Sequence variants of a minibinder against a bacterial Gfo/Idh/MocA family protein

Target sequence: MEKIKVGIIGTGFIGPTHIEAIRRLGFVEVYALAGSSQDLAEEKAAKLGIQNAYGDYREMLKNKEIQVVHNCTPNHLHFEINRDIILAGKLPLMKD

Starting binder sequence: QDERDEFFDKFAPSAFAQATRLFEELRKETKDPDDIRRIIKAYFRAARRILKRHNLDVPDFSRRMLRRFRSAGGPDSEFLAAVLEELQ

A model of the two together, with the target as the first chain:
Amino acid sequence: MEKIKVGIIGTGFIGPTHIEAIRRLGFVEVYALAGSSQDLAEEKAAKLGIQNAYGDYREMLKNKEIQVVHNCTPNHLHFEINRDIILAGKLPLMKD
Amino acid sequence: QDERDEFFDKFAPSAFAQATRLFEELRKETKDPDDIRRIIKAYFRAARRILKRHNLDVPDFSRRMLRRFRSAGGPDSEFLAAVLEELQ
Repeated sequence: MEKIKVGIIGTGFIGPTHIEAIRRLGFVEVYALAGSSQDLAEEKAAKLGIQNAYGDYREMLKNKEIQVVHNCTPNHLHFEINRDIILAGKLPLMKD
Repeated sequence: QDERDEFFDKFAPSAFAQATRLFEELRKETKDPDDIRRIIKAYFRAARRILKRHNLDVPDFSRRMLRRFRSAGGPDSEFLAAVLEELQ
């Protein structure tokens, strides 16, 4: 089965342990990371071995290769970002 | 085929929990049932698109999801099941 490409929104809650846990599922690939600034997103993506970095999650949502988006933002942003993910034709993955 | 079975075993329960949570959030943010229905339909369409792209059995996913909604019961699960059935 070809791997599902996952994008992550939020750099503050994501670390090597989270990325390793996602990769161990075997059917997903951590493909992109979006944060609030391009420089910070690029730095974090490089440390985590993530190929694509965005300073604006809305630009990440334009990438047609991304099918699932892991929303790692503060709770007060969850509704609007999850709605944007869904309306971009992608499936949001919330923490739990 | 073992990989596909493992995927369904993990994906369907996660999709059930996520759809339920999404509905709960939507009810807090809007009182318009048509807006809620539209967003829930879009959620299920996105899940089906993923299944189709990976050559997974969409009717089987729908049956697993409906079984979970029926087992959970209540008005929230009945609404979600009805929306999923509308996409058939």

Every structure and binding outcome described here was computed, and none was determined by experiment.

(1) The starting binder served as the template, the best design so far. The first variant carried isoleucine in place of Ala42, a second-helix binder residue that grazed target Ile86. It was disfavored by the calculation. Ile42 packed against Ile86, while binder Ala46 lost contact with target Lys90; these small changes left the cause uncertain.

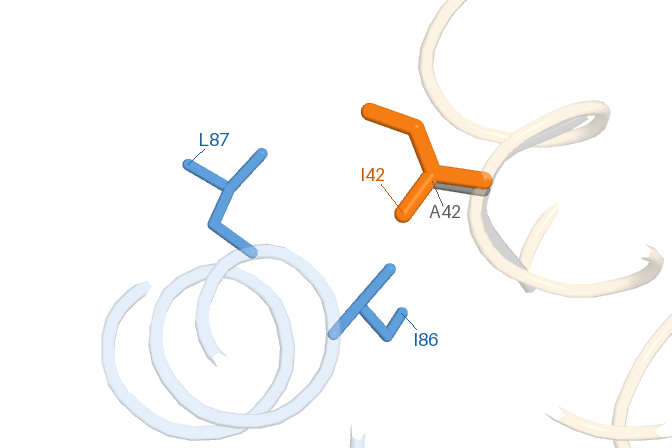
Isoleucine in place of binder Ala42 near target Ile86 and Leu87, with the old side chain gray, the new one orange and target residues blue. Here and below, any dashes link polar atoms that lie close in one sampled model; a bond that most other predictions lack is treated as absent in the text.

(2) Phenylalanine was introduced in place of Ser14, on the binder's first helix, which had only brushed target Leu93. The variant was expected to be a stronger binder and became the template. Phe14 packed against target Leu25, Phe27 and Leu93, and binder Phe11 also reached Phe27. The ring probably covered a hydrophobic patch that serine was too small and polar to fill.

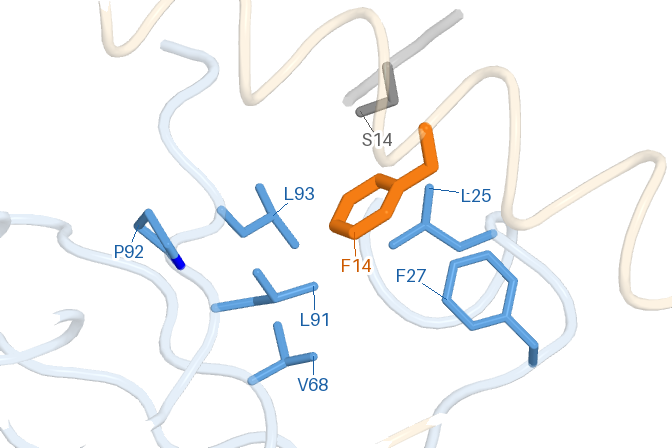
Phenylalanine in place of Ser14, with target Leu25, Phe27, Leu91 and Leu93.

(3) This variant had glutamate in place of Phe14, which lay on that patch, and methionine in place of Ile50, which contacted target Ile4, Gln67 and Leu91 from the second helix. The calculation disfavored it. Met50 kept the same partners, but Glu14 left the patch, and binder Phe7, Lys10 and Phe11 all lost target Phe27. Exchanging a ring for a charge was the likelier cause, although the swaps were not separated.

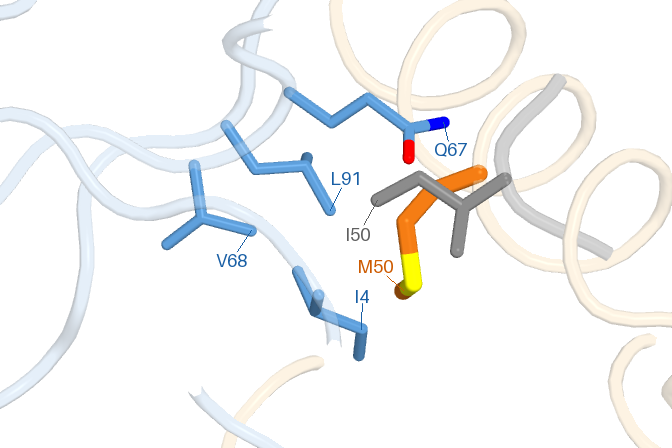
Methionine in place of Ile50, with target Ile4, Gln67 and Leu91.

(4) Alanine in place of Glu29, a first-helix residue resting on target Phe79, was combined with serine in place of Ala42, at the fringe of target Ile86 and Leu87. Predicted binding was essentially unchanged, and the template was kept. Both new residues retained the old contacts, suggesting that the Phe79 contact did not need glutamate's charge or length.

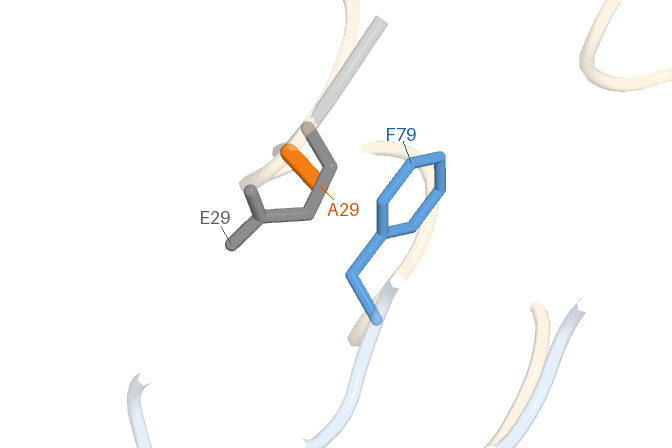
Alanine in place of Glu29, beside target Phe79.

(5) The second helix received serine in place of Ala47, which touched target Leu91, and lysine in place of Arg49, which hydrogen-bonded to the backbone of target Gly89. The calculation neither favored nor disfavored the pair. Ser47 still met Leu91, whereas Lys49 only skimmed Gly89. The lost hydrogen bond may have mattered little, or been offset by a salt bridge gained between binder Arg21 and target Asp96.

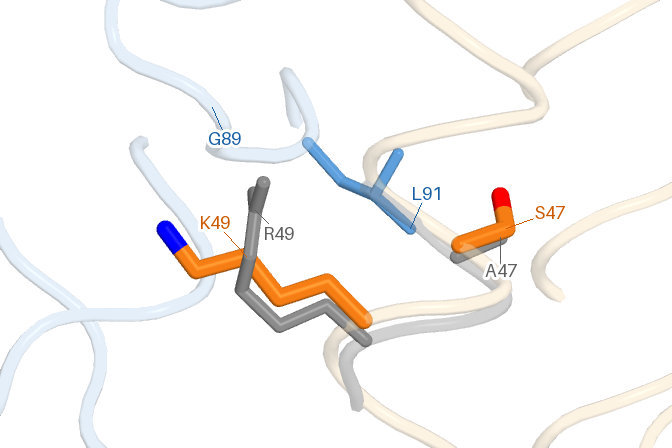
Serine in place of Ala47 and lysine in place of Arg49, with target Gly89 and Leu91.

(6) Tyrosine was put in place of Phe7, which packed from the first helix against target Met1, Ile4 and Phe27, and aspartate in place of Glu29, next to target Phe79. A weaker binder was expected. Both residues kept their partners, so the contacts did not explain the result or identify the swap responsible.

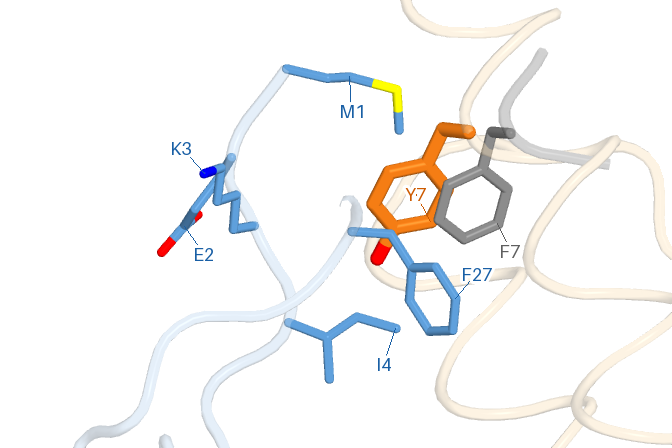
Tyrosine in place of Phe7, with target Met1, Ile4 and Phe27.

(7) The variant carried arginine in place of Ala17, which had no persistent target contact, and leucine in place of Ile39, which lay against Arg83 and Ile86 on a target helix. It was favored by the calculation, and both swaps entered the template. Leu39 packed on target Arg83 and Leu87, Arg17 made no lasting contact, and binder Arg21 gained a salt bridge to target Asp96. Leucine's different branching may have fitted this helix better, but neither swap was tested alone.

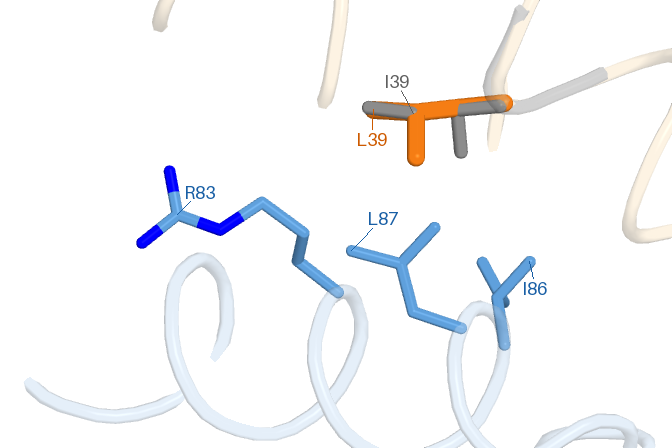
Leucine in place of Ile39, with target Arg83, Ile86 and Leu87.

(8) Tyrosine in place of Arg21, which touched target Met94 and paired with Asp96, was accompanied by arginine in place of Ala46, which sat against target Lys90 and Leu91. The calculation strongly disfavored this variant. Tyr21 merely grazed target Lys95, while Arg46 added a hydrogen bond to the backbone of target Ile86. Binder Phe7, Lys10 and Phe11 lost target Ile4, Phe27 and Leu91, respectively. A long side chain at position 46 may have pushed the binder out of its close fit, though Tyr21 could also have contributed.

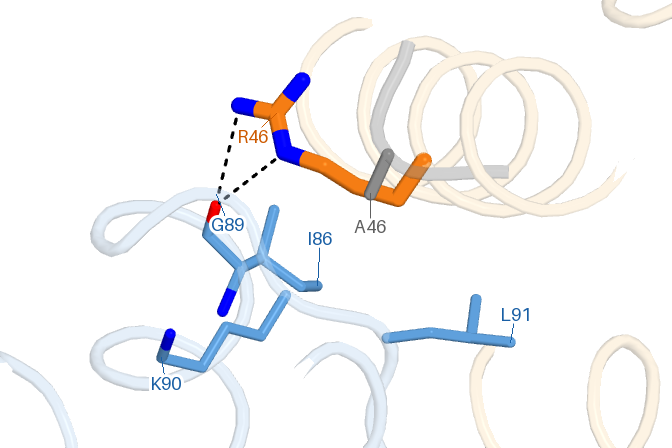
Arginine in place of Ala46, with target Ile86, Gly89, Lys90 and Leu91.

(9) Tyrosine was introduced in place of Phe14, then contacting target Leu25, Phe27, Leu91 and Leu93, together with leucine in place of Ala46, beside target Lys90 and Leu91. The result was expected to be a much weaker binder. Tyr14 retained only Leu93, Leu46 moved to target Ile86 and Gly89, and the first helix shed the same contacts as in variant 8. That repetition pointed to crowding at position 46, although tyrosine's hydroxyl may also have suited the hydrophobic patch poorly.

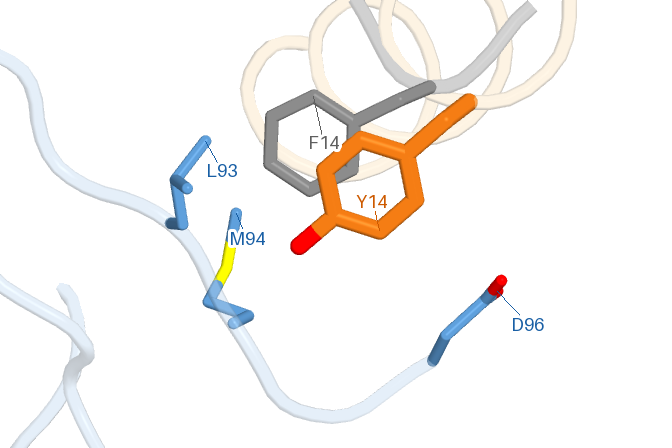
Tyrosine in place of Phe14, with the old binder overlaid on the new pose, near target Leu93, Met94 and Asp96.

(10) This variant had glutamine in place of Glu25, a first-helix hydrogen-bond partner of target Asn82, and valine in place of Ala42, at the edge of target Ile86. It was expected to bind about as well as the template. Gln25 preserved the hydrogen bond and packed on target His78 and Phe79, and Val42 met Ile86. A neutral amide apparently served as well as a carboxylate.

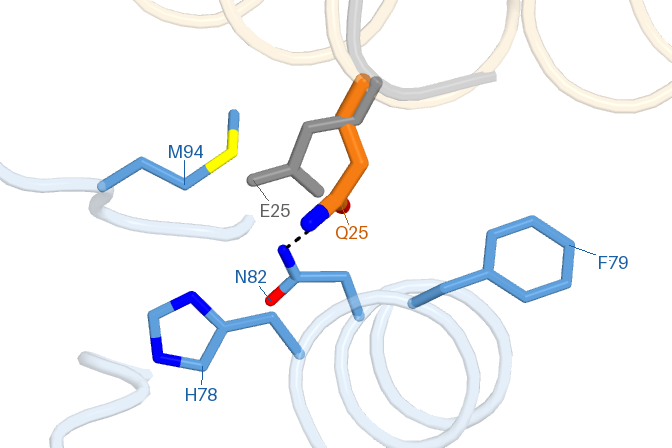
Glutamine in place of Glu25, with target His78, Phe79 and Asn82.

(11) Histidine was put in place of Phe7, which contacted target Met1, Ile4 and Phe27, and lysine in place of Glu29, on target Phe79. The pair was disfavored by the calculation. Lys29 stayed on Phe79, while His7 kept Met1 and Phe27 but not Ile4. As in variant 6, a more polar ring may have been ill-suited to this nonpolar site, but position 29 had changed both times.

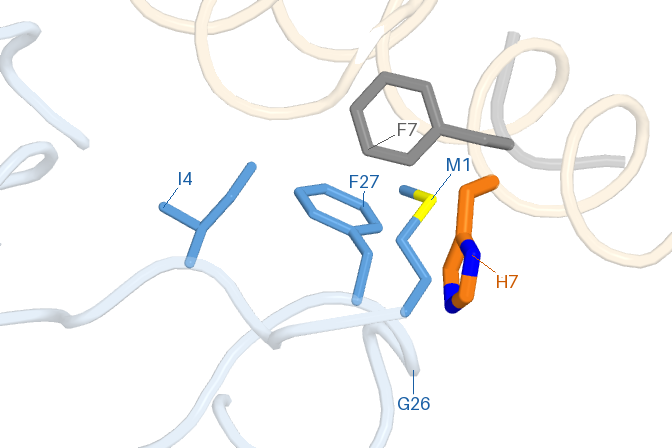
Histidine in place of Phe7, with target Met1, Ile4 and Phe27.

(12) Arginine in place of Leu22, which packed from the first helix on target Ile86, was paired with valine in place of His54, a second-helix residue that touched target Glu2 and Ile4 and hydrogen-bonded to Gln67. The expected binding was far weaker. Arg22 turned to target Pro92 and Met94, and Val54 contacted only target Met1. Binder Arg53 lost its hydrogen bond to the backbone of target Lys64 and approached the like-charged target Lys5. Either a charge at a hydrophobic site or the loss of polar anchoring could have been responsible.

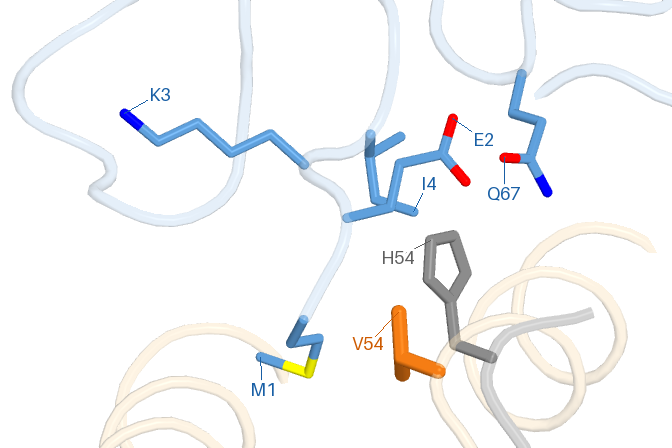
Valine in place of His54, with target Met1, Glu2, Ile4 and Gln67.

(13) The variant carried leucine in place of Arg21, which touched target Met94 and formed a salt bridge with Asp96, and glutamate in place of Arg64, a third-helix binder residue with no regular target contact. The calculation favored it, and it became the template. Leu21 packed on Met94 without the salt bridge, and Glu64 remained uninvolved. Binder Glu25 gained Met94 and a hydrogen bond to target His78, and binder Arg4 reached target Met1. A better fit around Met94 may have helped, though an effect of the altered overall charge was not excluded.

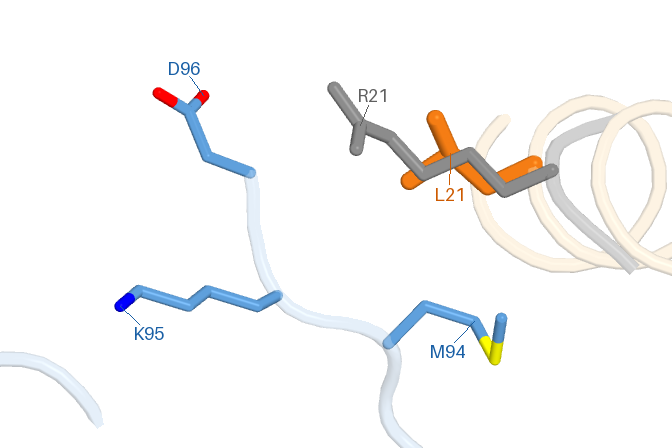
Leucine in place of Arg21, with target Met94, Lys95 and Asp96.

(14) Arginine was introduced both in place of Lys10, which lay on target Phe27, and in place of Ala42, which skimmed target Ile86. The calculation showed no clear preference, so the template stood. Arg10 kept Phe27, and Arg42 packed on target Ile86 and Leu87. Position 42 apparently had room for a long, flexible side chain.

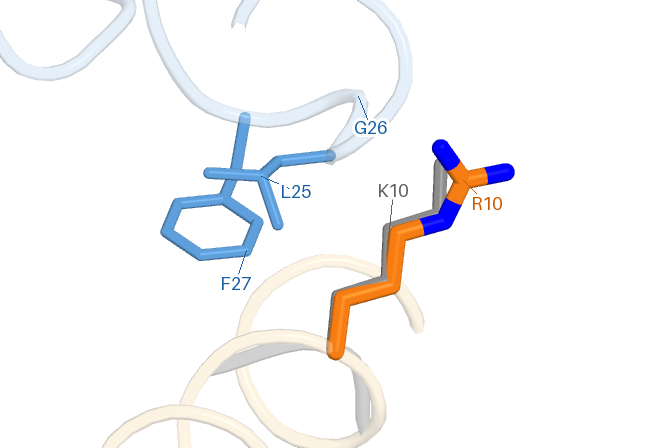
Arginine in place of Lys10, with target Leu25, Gly26 and Phe27.

(15) Arginine in place of Lys10, the neighbor of target Phe27, was then tested alone. Predicted binding remained level with the template's. Arg10 packed on Phe27 and added a hydrogen bond to the backbone of target Gly26, which perhaps offered little over bonding to water.

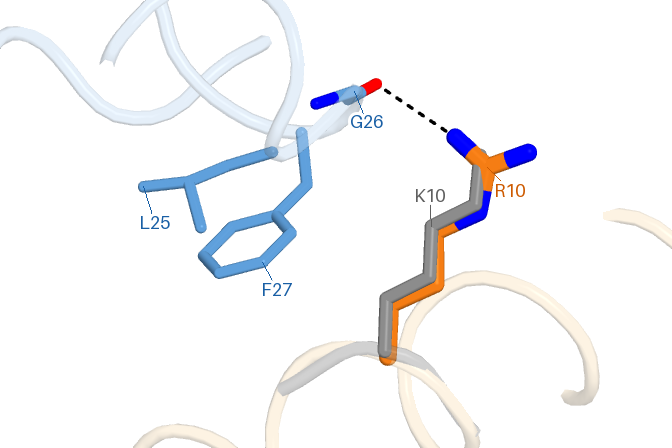
The single swap of arginine in place of Lys10, near target Gly26 and Phe27.

(16) Glutamate was put in place of Leu21, which rested on target Met94. The variant was expected to be neither a stronger nor a weaker binder. Glu21 maintained the contact, presumably through its methylene groups, so the benefit in variant 13 was unlikely to depend on leucine specifically.

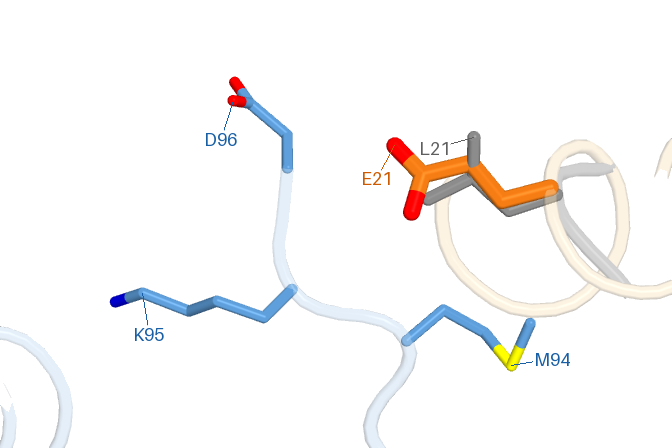
Glutamate in place of Leu21, with target Met94, Lys95 and Asp96.

(17) Leucine in place of Phe7, which touched target Met1, Ile4 and Phe27, was combined with threonine in place of Leu21, on target Met94. The calculation rated it on a par with the template. Thr21 kept Met94, and Leu7 kept Met1 and Phe27. Since Leu7, like His7, missed Ile4, nonpolar character may have mattered more here than that contact or an aromatic ring.

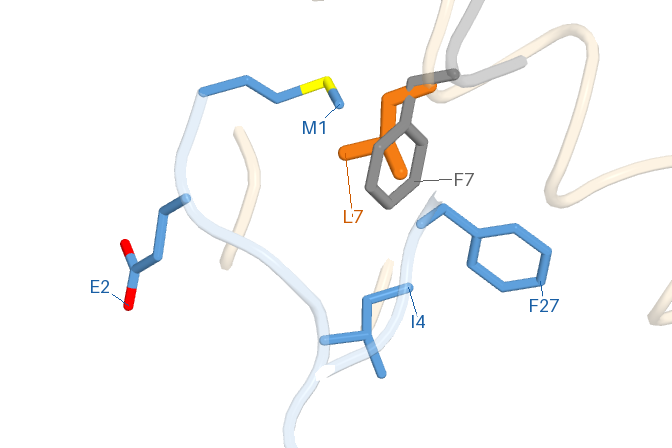
Leucine in place of Phe7, with target Met1, Ile4 and Phe27.

(18) This variant had serine in place of Glu29, on target Phe79, and lysine in place of Arg53, which formed a salt bridge with target Glu65, hydrogen-bonded to the Lys64 backbone and packed on Gln67. No appreciable change in binding was predicted. Ser29 stayed on Phe79, while Lys53 only brushed Glu65 and Gln67, suggesting that arginine's polar contacts were dispensable.

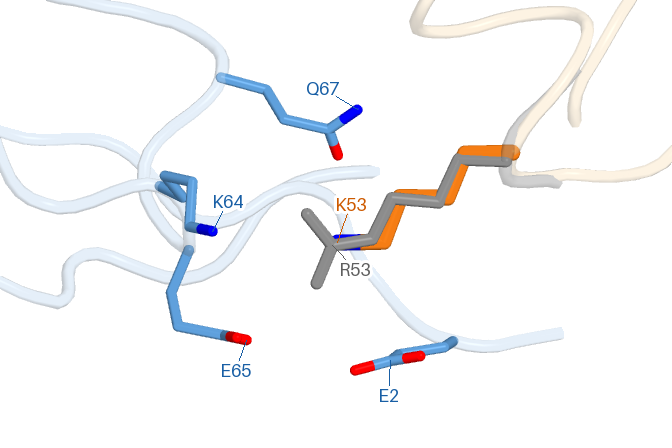
Lysine in place of Arg53, with target Lys64, Glu65 and Gln67.

Variant 13 was the best design overall, with a confidently predicted interface, and was expected to be a much stronger binder than the starting design. It carried Phe14, Arg17, Leu21, Leu39 and Glu64.

Final binder sequence: QDERDEFFDKFAPFAFRQATLLFEELRKETKDPDDIRRLIKAYFRAARRILKRHNLDVPDFSREMLRRFRSAGGPDSEFLAAVLEELQ

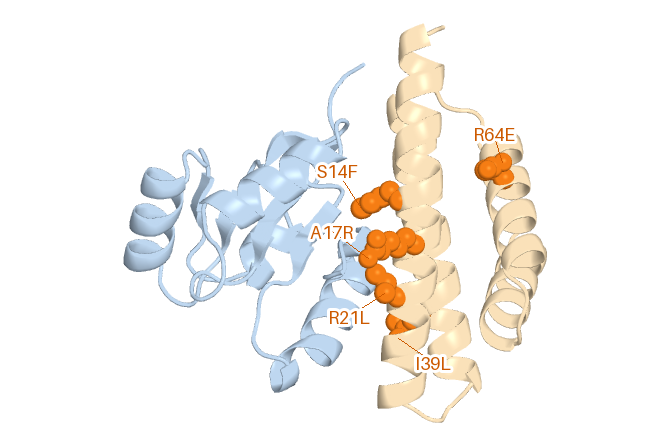
The final complex, with the target pale blue, the binder pale orange and side chains that differ from the start as orange spheres.

The predictions favored a binder that covered the target's hydrophobic surface at Ile4, Leu25, Phe27, Leu91 and Leu93. Phenylalanine at binder position 14 was the only improvement isolated by a single swap. It was flanked by a nonpolar residue at 7 (phenylalanine or leucine) and by Phe11, Tyr43 and Ile50, while Leu22 and Leu39 met the target helix bearing Ile86 and Leu87. The favored designs also kept a small alanine at 46 and His54 hydrogen-bonded to target Gln67. Binder position 21 accepted leucine, glutamate or threonine against target Met94 and needed no salt bridge. Position 25 took glutamate or glutamine beside target Asn82, and 10, 49 and 53 took lysine or arginine.

The calculation argued against isoleucine at binder position 42, although serine, valine and arginine were tolerated there. Less certainly, because these swaps came in pairs, it argued against bulk at 46, polar or charged groups at 7 and 14, arginine at 22 and valine at 54.